Researcher: A glutamine on a helix of our target, a STAS domain-containing protein from Thioalkalivibrio, hydrogen-bonds with the starting nanobody's CDR3 loop.

The target is: MNTNEQPAIELPERLRIDAVETLTETARQPLDQGQPLRLDGDSVRDTDTAGLQLLAMLRREADRRGQPMTLDPVSPALESGLQRLGLEGHVQDSANPQGS

The starting nanobody is: DVQLVESGGGSVQAGGSLRLSCAASGKTFSIKVMGWFRQAPGKEREGVAAGDIEHGIKYYADSVKGRFTVSLDNAENTVYLQMNSLKPEDTALYYCAAGESVRGLLTRPEEVDYWGQGTQVTVSS

A model of the two together, with the target as the first chain:
């Protein structure tokens, strides 16, 4: 067991357009500090396209900077939203997503 | 000015639980994030947990994730820290903290705009 796990940002229950600016600002510090961006999606109950696209944009920015990004766990609502937009494998760090 | 008042500290045996509360008063309209730092003797003040008031985006230090829960009550400008499965290494002075920006969710002391006076938590074996 690794006791030095990176801090995780818990995503809000409502991952929608109104949270996009706040989540972007929240994520800016680990990104600017060169730290892994760890996201916990277990609390997400409600999504829209803008909230889901933000996750993809954070993935792209982490990749551009050469930083790890993870999204784990993923709630059923979040998983469903990612699947609808074709983003499931894109934003998660799982090597073997089911059904891809 | 904003004043932060902590309560709920005390002594507990290892494995026990405590709940800290912190109420903000004064000119609280600009507060966007509330959370908790701690400082053990001889150590630097470190972030423990925080959350943004409007959306409930939260942060937890690795050492407390799964054991501590931060929660916020927007109507009362109050943040809570539920501490379960306490260990002797959790012994510290716990500070309530508030910020006017959500950047970093109060993971670093320089993000803090307002500090409480601190409440002592002591965990004995």
């Amino acid at each position: 067991m690794n006791t030095n796990e990176q801090p995780a940002i818990e995503l809000p229950e409502r991952l929608r357009i109104d949270a996009v600016e706040t989540l972007t600002e929240t994520a800016r510090q680990p990104l600017d500090q060169g730290q892994p961006l760890r996201l916990d999606g277990d609390s997400v109950r409600d999504t829209d396209t803008a909230g889901l696209q933000l996750l993809a944009m954070l993935r792209r920015e982490a990749d551009r900077r050469g930083q790890p990004m993870t999204l784990d766990p993923v709630s059923p609502a979040l998983e469903s939203g990612l699947q609808r937009l074709g983003l499931e494998g894109h934003v998660q760090d799982s090597a073997n997503p089911q059904g891809s | 000015d904003v004043q932060l008042v902590e309560s709920g500290g005390g002594s507990v045996q290892a494995g026990g639980s405590l709940r800290l509360s912190c109420a903000a008063s004064g000119k609280t309209f600009s507060i966007k994030v509330m959370g908790w730092f701690r400082q053990a003797p001889g150590k630097e003040r470190e972030g423990v947990a925080a959350g943004d008031i409007e959306h409930g985006i939260k942060y937890y230090a690795d050492s407390v994730k799964g054991r501590f829960t931060v929660s916020l009550d927007n109507a009362e400008n109050t943040v809570y820290l539920q501490m379960n499965s306490l260990k002797p290494e959790d012994t510290a002075l716990y500070y309530c903290a508030a910020g006017e920006s959500v950047r970093g969710l109060l993971t670093r002391p320089e993000e803090v705009d307002y500090w409480g006076q601190g409440t002592q938590v002591t965990v004995s074996s």

Modeller: Every structure and binding effect here comes from computed models of the interface, not from measurement. Numbering is sequential along each chain, without an antibody scheme. Mutated residues are the binder's, and the partners they touch are the target's.

Researcher: Tyr59 rests on Pro7, and Thr107 grazes Gln29. Would Tyr59 to Ser with Thr107 to Ile leave binding unaffected?

Modeller: Yes, predicted binding is essentially unaffected, so the starting design remains the baseline. Ser59 only brushes Pro7 through Ile9, but Ile107 settles against Pro7, perhaps compensating.

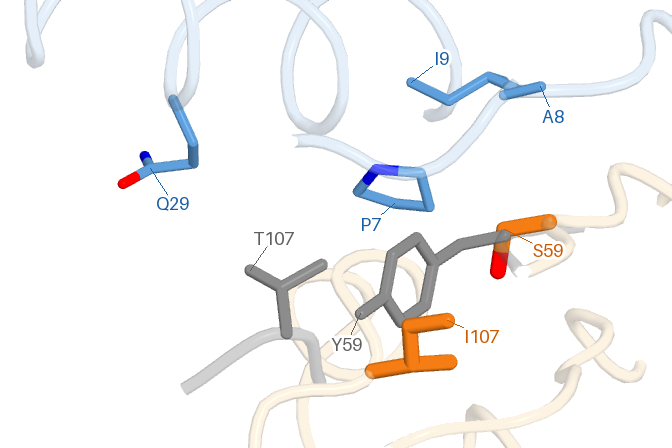
Tyr59 to Ser and Thr107 to Ile are shown by Pro7 and Gln29, with old side chains gray, new ones orange and target residues blue. Dashes in these pictures mark polar contacts in a single prediction; the text counts only contacts that most of the models share.

Researcher: Lys58 pairs backbones with Glu10, and Gly104 skims Glu25, Thr26 and Gln29. Is Lys58 to Gly with Gly104 to Ile an upgrade?

Modeller: No, it's a large predicted downgrade, with no reliable placement. Glycine may loosen the backbone pairing, or isoleucine may crowd the helix.

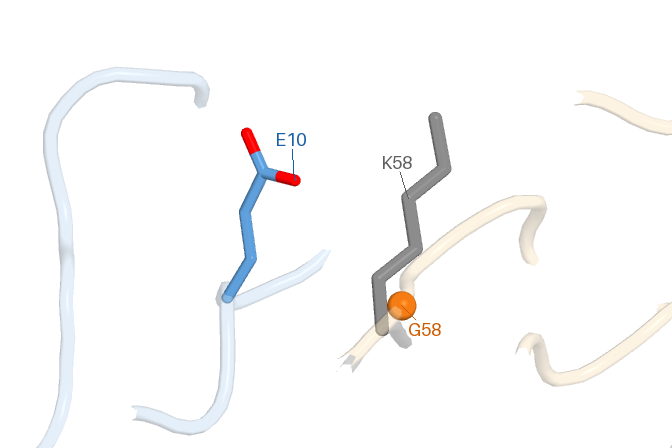
Lys58 to Gly is overlaid on the earlier pose beside target Glu10.

Researcher: His55 lies against Asp18 and Ala19, hydrogen-bonding to Asp18's backbone and Thr22. Arg103 presses against Arg28. How does His55 to Phe with Arg103 to Tyr compare?

Modeller: It outperforms the baseline in predicted affinity and replaces it. Phe55 covers Asp18, Ala19 and Thr22, while Tyr103 lies along Arg28 and Gln29 and hydrogen-bonds to Asp32. Better packing and relief of charge repulsion could both contribute.

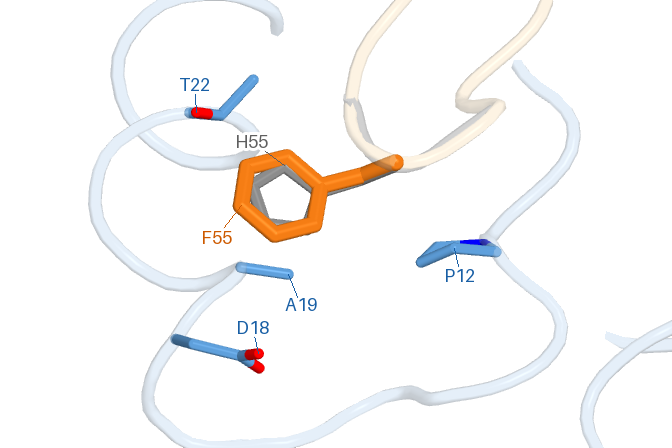
His55 to Phe is shown with target Asp18, Ala19 and Thr22.

Researcher: Phe55 now covers that patch, and Thr107 hydrogen-bonds to Gln29. What affinity change is expected from Phe55 to His with Thr107 to Ser?

Modeller: A large predicted decrease. His55 regains the Asp18 bond, Ser107 bonds to Gln33, and binder Leu105 leaves Thr26. The patch may prefer a nonpolar ring, though serine could be responsible.

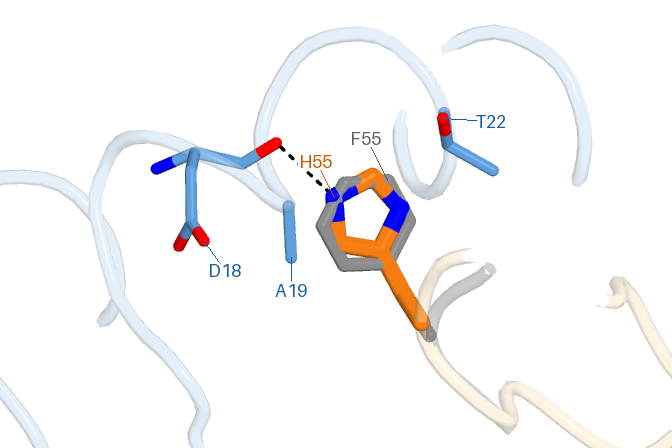
Phe55 to His appears beside target Asp18, Ala19 and Thr22.

Researcher: Beside Thr107's bond to Gln29, Arg108 brushes Gln29 and Gln33. Would Thr107 to Ser with Arg108 to Gln leave binding unaffected?

Modeller: No, modelled binding drops sharply. Gln108 bonds to Gln29, but Ser107 hardly reaches it. Threonine's methyl group may help position the loop.

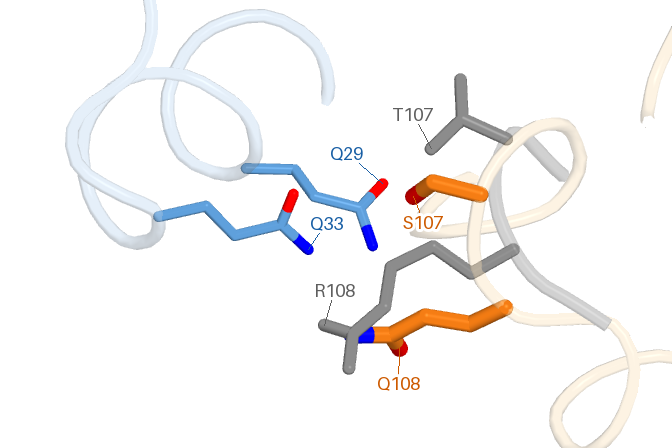
Thr107 to Ser and Arg108 to Gln appear with target Gln29 and Gln33.

Researcher: Phe55 sits on Asp18, Ala19 and Thr22, and Ser101 grazes Glu25. Is Phe55 to Ser with Ser101 to Glu an upgrade?

Modeller: No, it's a steep computed downgrade, without a dependable pose. Serine probably leaves the patch uncovered, and glutamate may repel Glu25.

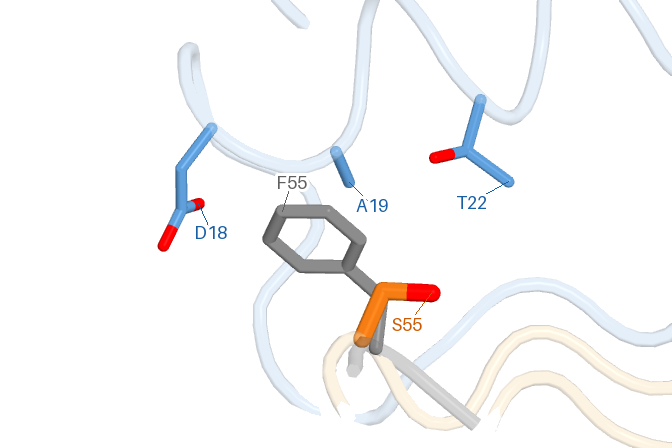
Phe55 to Ser is drawn with target Asp18, Ala19 and Thr22.

Researcher: Ile57 nestles among Pro12, Thr22 and Leu23, while Arg108 skims Gln29 and Gln33. How does Ile57 to Lys with Arg108 to Thr compare?

Modeller: It falls far short in predicted affinity, and its contacts are uncertain. Putting a charge in that largely nonpolar pocket is probably costly.

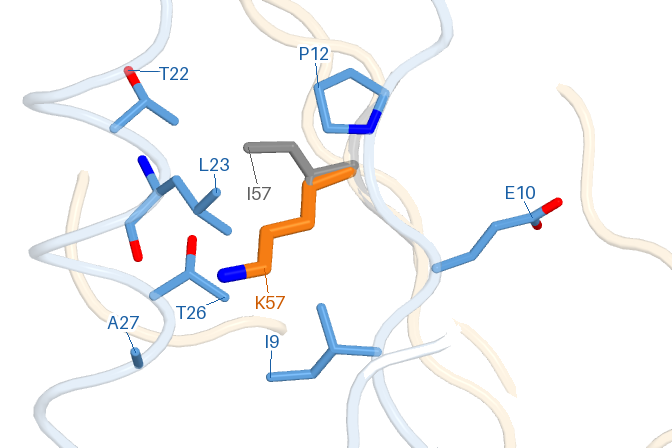
Ile57 to Lys is overlaid on the earlier pose near target Pro12, Thr22 and Leu23.

Researcher: With Ile57 in that pocket and Tyr103 on Arg28, Gln29 and Asp32, what is expected from Ile57 to Tyr with Tyr103 to Lys?

Modeller: A large decrease in predicted affinity, with no settled arrangement. Tyrosine may overfill the pocket, and lysine may repel Arg28.

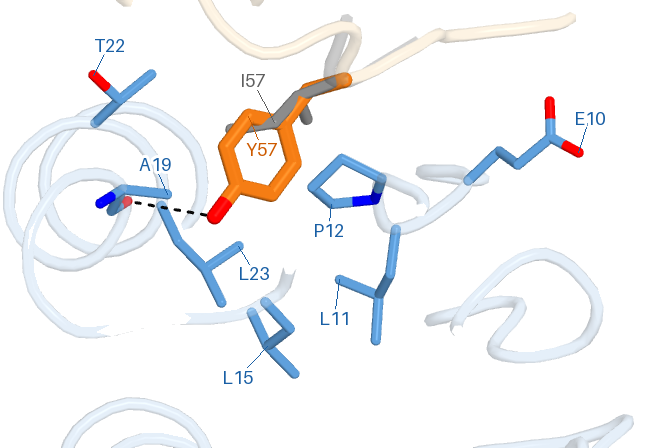
Ile57 to Tyr appears among target Pro12, Thr22 and Leu23.

Researcher: Tyr59 now just grazes Ala8, and Tyr103 bonds to Asp32. Would Tyr59 to Val with Tyr103 to Gln leave binding unaffected?

Modeller: Yes, the prediction is essentially unchanged, and the baseline stays. Val59 meets Pro7, binder Tyr60 meets Glu10, and Gln103 only brushes Glu25 and Gln29. Either the new packing compensates, or a neutral residue at 103 suffices.

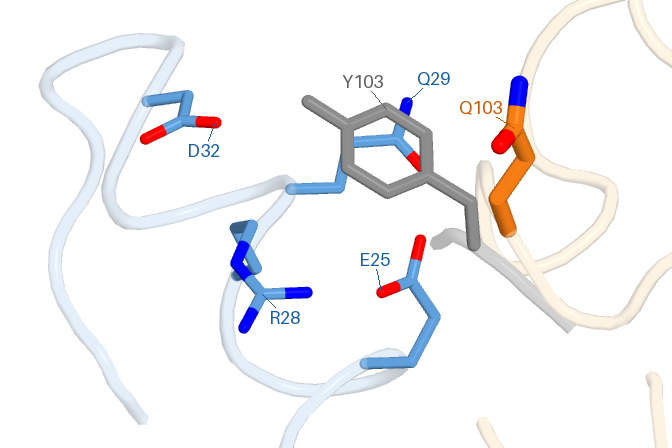
Tyr103 to Gln is shown with target Glu25, Arg28, Gln29 and Asp32.

Researcher: Gly56 skims Glu10 and Pro12, and Tyr103 lies along Arg28. Is Gly56 to Tyr with Tyr103 to Arg an upgrade?

Modeller: No, it's a major predicted downgrade. Tyr56 finds no lasting partner. Arg103 forms a salt bridge with Glu25 but sits near Arg28, whose repulsion may offset it.

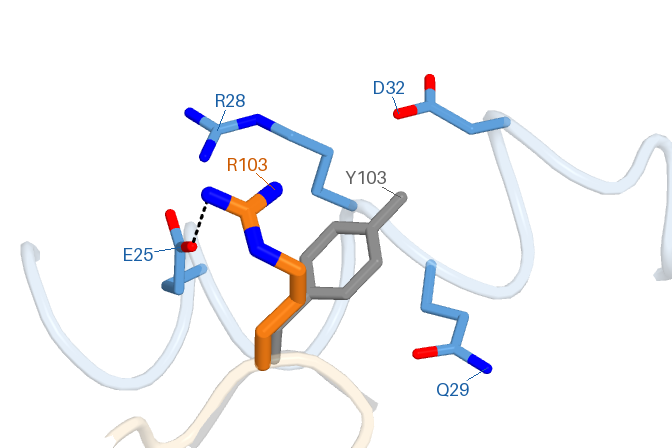
Tyr103 to Arg appears by target Glu25 and Arg28.

Researcher: How does Ile57 to Trp, in the Pro12 pocket, with Tyr103 to Arg, against Arg28, compare with the baseline?

Modeller: Its modelled binding falls far short, with no trustworthy pose. Tryptophan is probably too bulky, and arginine again brings positive charge toward Arg28.

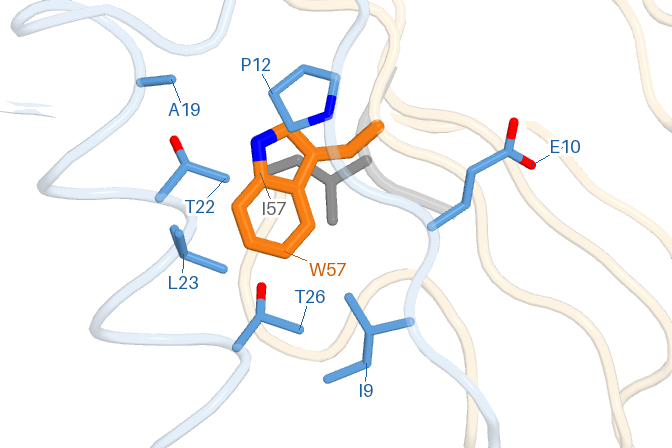
Ile57 to Trp is drawn among target Pro12, Thr22 and Leu23.

Researcher: Val102 rests on Thr22 and Glu25, and Arg108 brushes Gln29 and Gln33. What is expected from Val102 to Ile with Arg108 to Glu?

Modeller: A large decrease in computed affinity. Ile102 shifts onto Thr26, its backbone bonding to Gln29, while Glu108 has no stable contact and binder Tyr103 leaves Arg28. The extra bulk or reversed charge may displace CDR3.

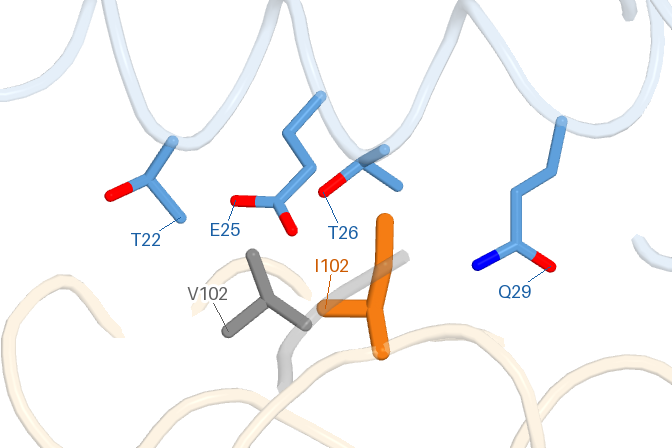
Val102 to Ile appears with target Thr22, Glu25, Thr26 and Gln29.

Researcher: Leu105 leans on Thr26, and Arg108 skims Gln29 and Gln33. Would Leu105 to Tyr with Arg108 to Tyr leave binding unaffected?

Modeller: No, predicted binding drops steeply. Tyr105 keeps Thr26, and Tyr108 lies on Gln29 and hydrogen-bonds to Gln35. These contacts don't explain the loss.

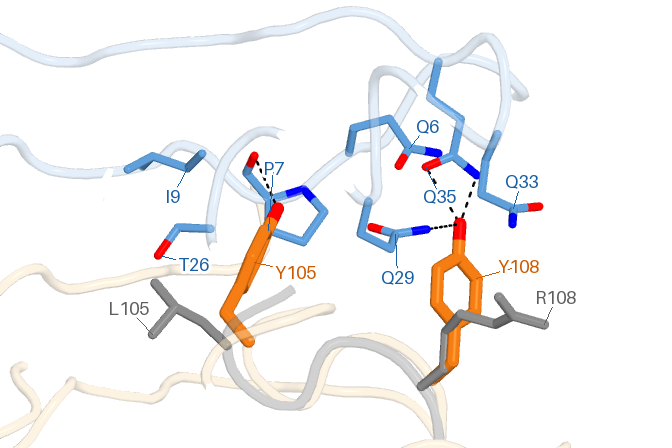
Leu105 to Tyr and Arg108 to Tyr appear with target Thr26, Gln29 and Gln35.

Researcher: Lys58 lies against Glu10, their backbones paired, and Tyr59 grazes Ala8. Is Lys58 to Phe with Tyr59 to Arg an upgrade?

Modeller: No, it's a large modelled downgrade. This candidate docks differently, with Phe58 disengaged and Arg59 touching Thr24 and salt-bridging Glu25. That seems a poor trade for the backbone pairing.

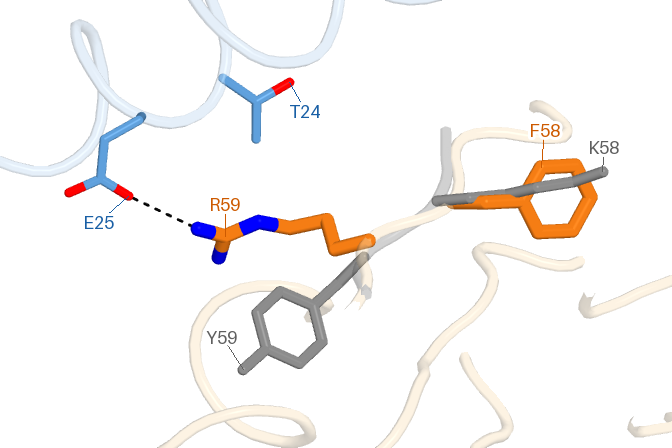
Lys58 to Phe and Tyr59 to Arg appear near target Thr24 and Glu25, with the old binder overlaid on the new pose.

Researcher: Glu100 has no regular partner, and Glu111 now only grazes Gln29. How does Glu100 to Leu with Glu111 to Asn compare?

Modeller: It outperforms the baseline in predicted affinity, so both mutations carry forward. Asn111 hydrogen-bonds to Gln29, while Leu100 still lacks a partner. Binder Tyr60 gains Glu10 and Leu105 leaves Thr26. The amide may suit Gln29, or removing negative charges may help indirectly.

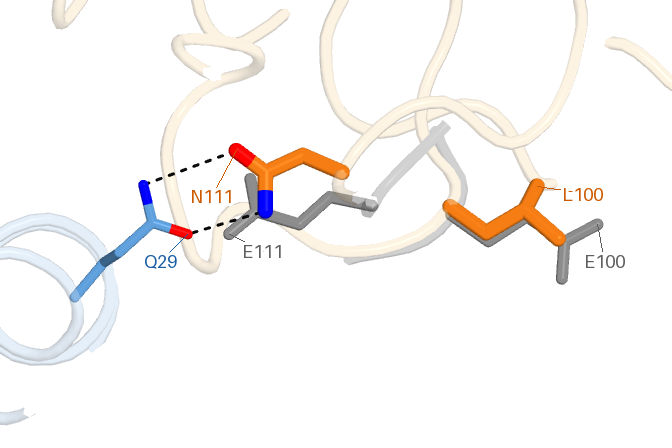
Glu100 to Leu and Glu111 to Asn are shown with target Gln29.

Researcher: Phe55 still covers Asp18, Ala19 and Thr22, and Tyr59 rests on Pro7. What is expected from Phe55 to Thr with Tyr59 to Ser?

Modeller: A large decrease in predicted affinity. Thr55 misses Asp18, and Ser59 only brushes Pro7 and Ala8. Since an earlier candidate tolerates Ser59, losing the phenyl ring is the likelier cause.

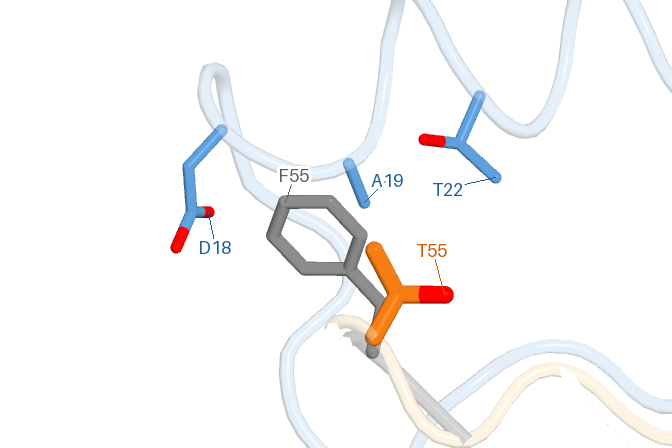
Phe55 to Thr appears beside target Asp18, Ala19 and Thr22.

Researcher: Tyr103 spans Glu25, Arg28, Gln29 and Asp32, and Arg108 now hydrogen-bonds to Gln33. Would Tyr103 to Asp with Arg108 to Ser leave binding unaffected?

Modeller: No, computed binding drops sharply. Asp103 sits near Glu25, Ser108 disengages, and binder Asn111 loses its Gln29 bond. Repulsion between the acids and lost hydrogen bonds plausibly combine.

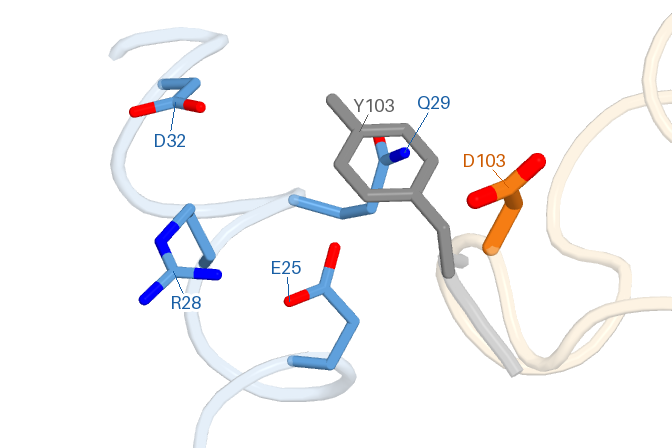
Tyr103 to Asp is drawn with target Glu25, Arg28, Gln29 and Asp32.

Researcher: Tyr103 spans that same stretch, while Thr107 touches Pro7 and bonds to Gln29. Is Tyr103 to Arg with Thr107 to Ser an upgrade?

Modeller: No, it's a large predicted downgrade. Arg103 merely skims Glu25 and Gln29, and Ser107 holds nothing steadily, so both may loosen CDR3's grip.

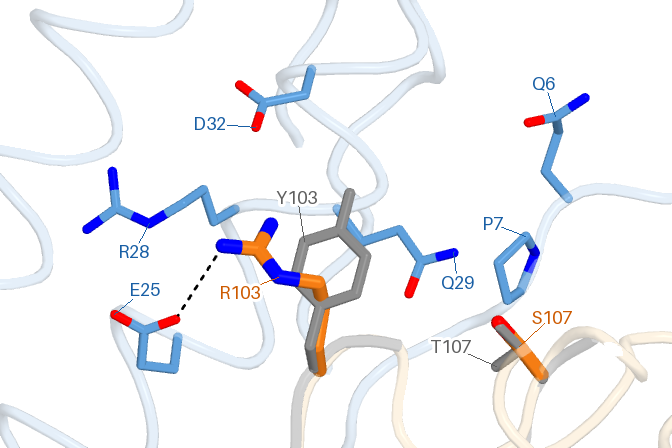
Tyr103 to Arg and Thr107 to Ser appear with target Pro7, Glu25, Arg28 and Gln29.

Researcher: Ile57 sits among Pro12, Thr22 and Leu23, and Asn111 bonds to Gln29. How does Ile57 to Val with Asn111 to Lys compare?

Modeller: It falls far short in modelled affinity. Val57 keeps the same neighbours, but Lys111 lets go of Gln29. The lost bond may matter, as may a less completely filled pocket.

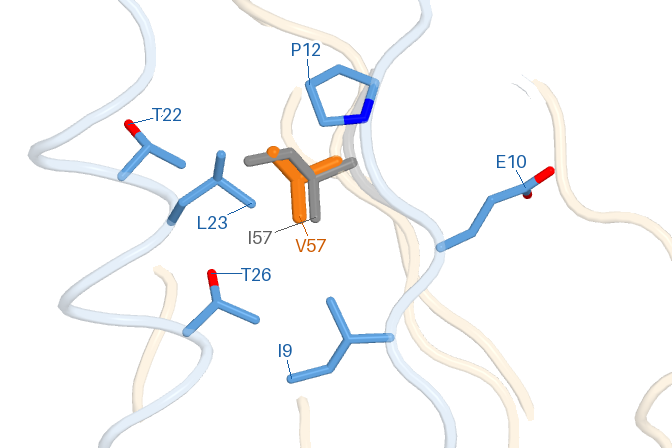
Ile57 to Val is shown among target Pro12, Thr22 and Leu23.

Researcher: Which design is best overall?

Modeller: The one carrying His55 to Phe, Glu100 to Leu, Arg103 to Tyr and Glu111 to Asn, which is predicted to bind far better than the start.

Its sequence is: DVQLVESGGGSVQAGGSLRLSCAASGKTFSIKVMGWFRQAPGKEREGVAAGDIEFGIKYYADSVKGRFTVSLDNAENTVYLQMNSLKPEDTALYYCAAGLSVYGLLTRPENVDYWGQGTQVTVSS

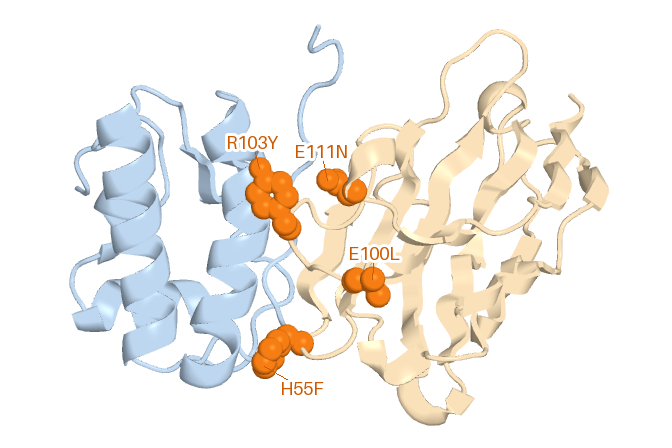
The final complex shows the target in pale blue and the binder in pale orange, with mutated side chains as orange spheres.

Researcher: What does this target want from a binder?

Modeller: The mutations come in pairs, so individual preferences are inferences. In CDR2, the predictions favor a nonpolar ring at 55 over target Asp18, Ala19 and Thr22, an isoleucine-sized group at 57 against Pro12 and Leu23, and backbone pairing from 58 to Glu10. Position 59 seems more forgiving. Binder framework residues Asp62 and Lys65 add salt bridges to Arg38 and Asp40.

In CDR3, they favor compact Val102 against the helix and an uncharged residue such as tyrosine at 103, where either charge meets a like one in target Glu25 or Arg28. They also favor hydrogen bonds from binder Thr107 and Asn111 to Gln29, and from Arg108 to Gln33. They disfavor small polar residues at 55, charge or large rings at 57, serine at 107, lysine at 111, and replacing Arg108.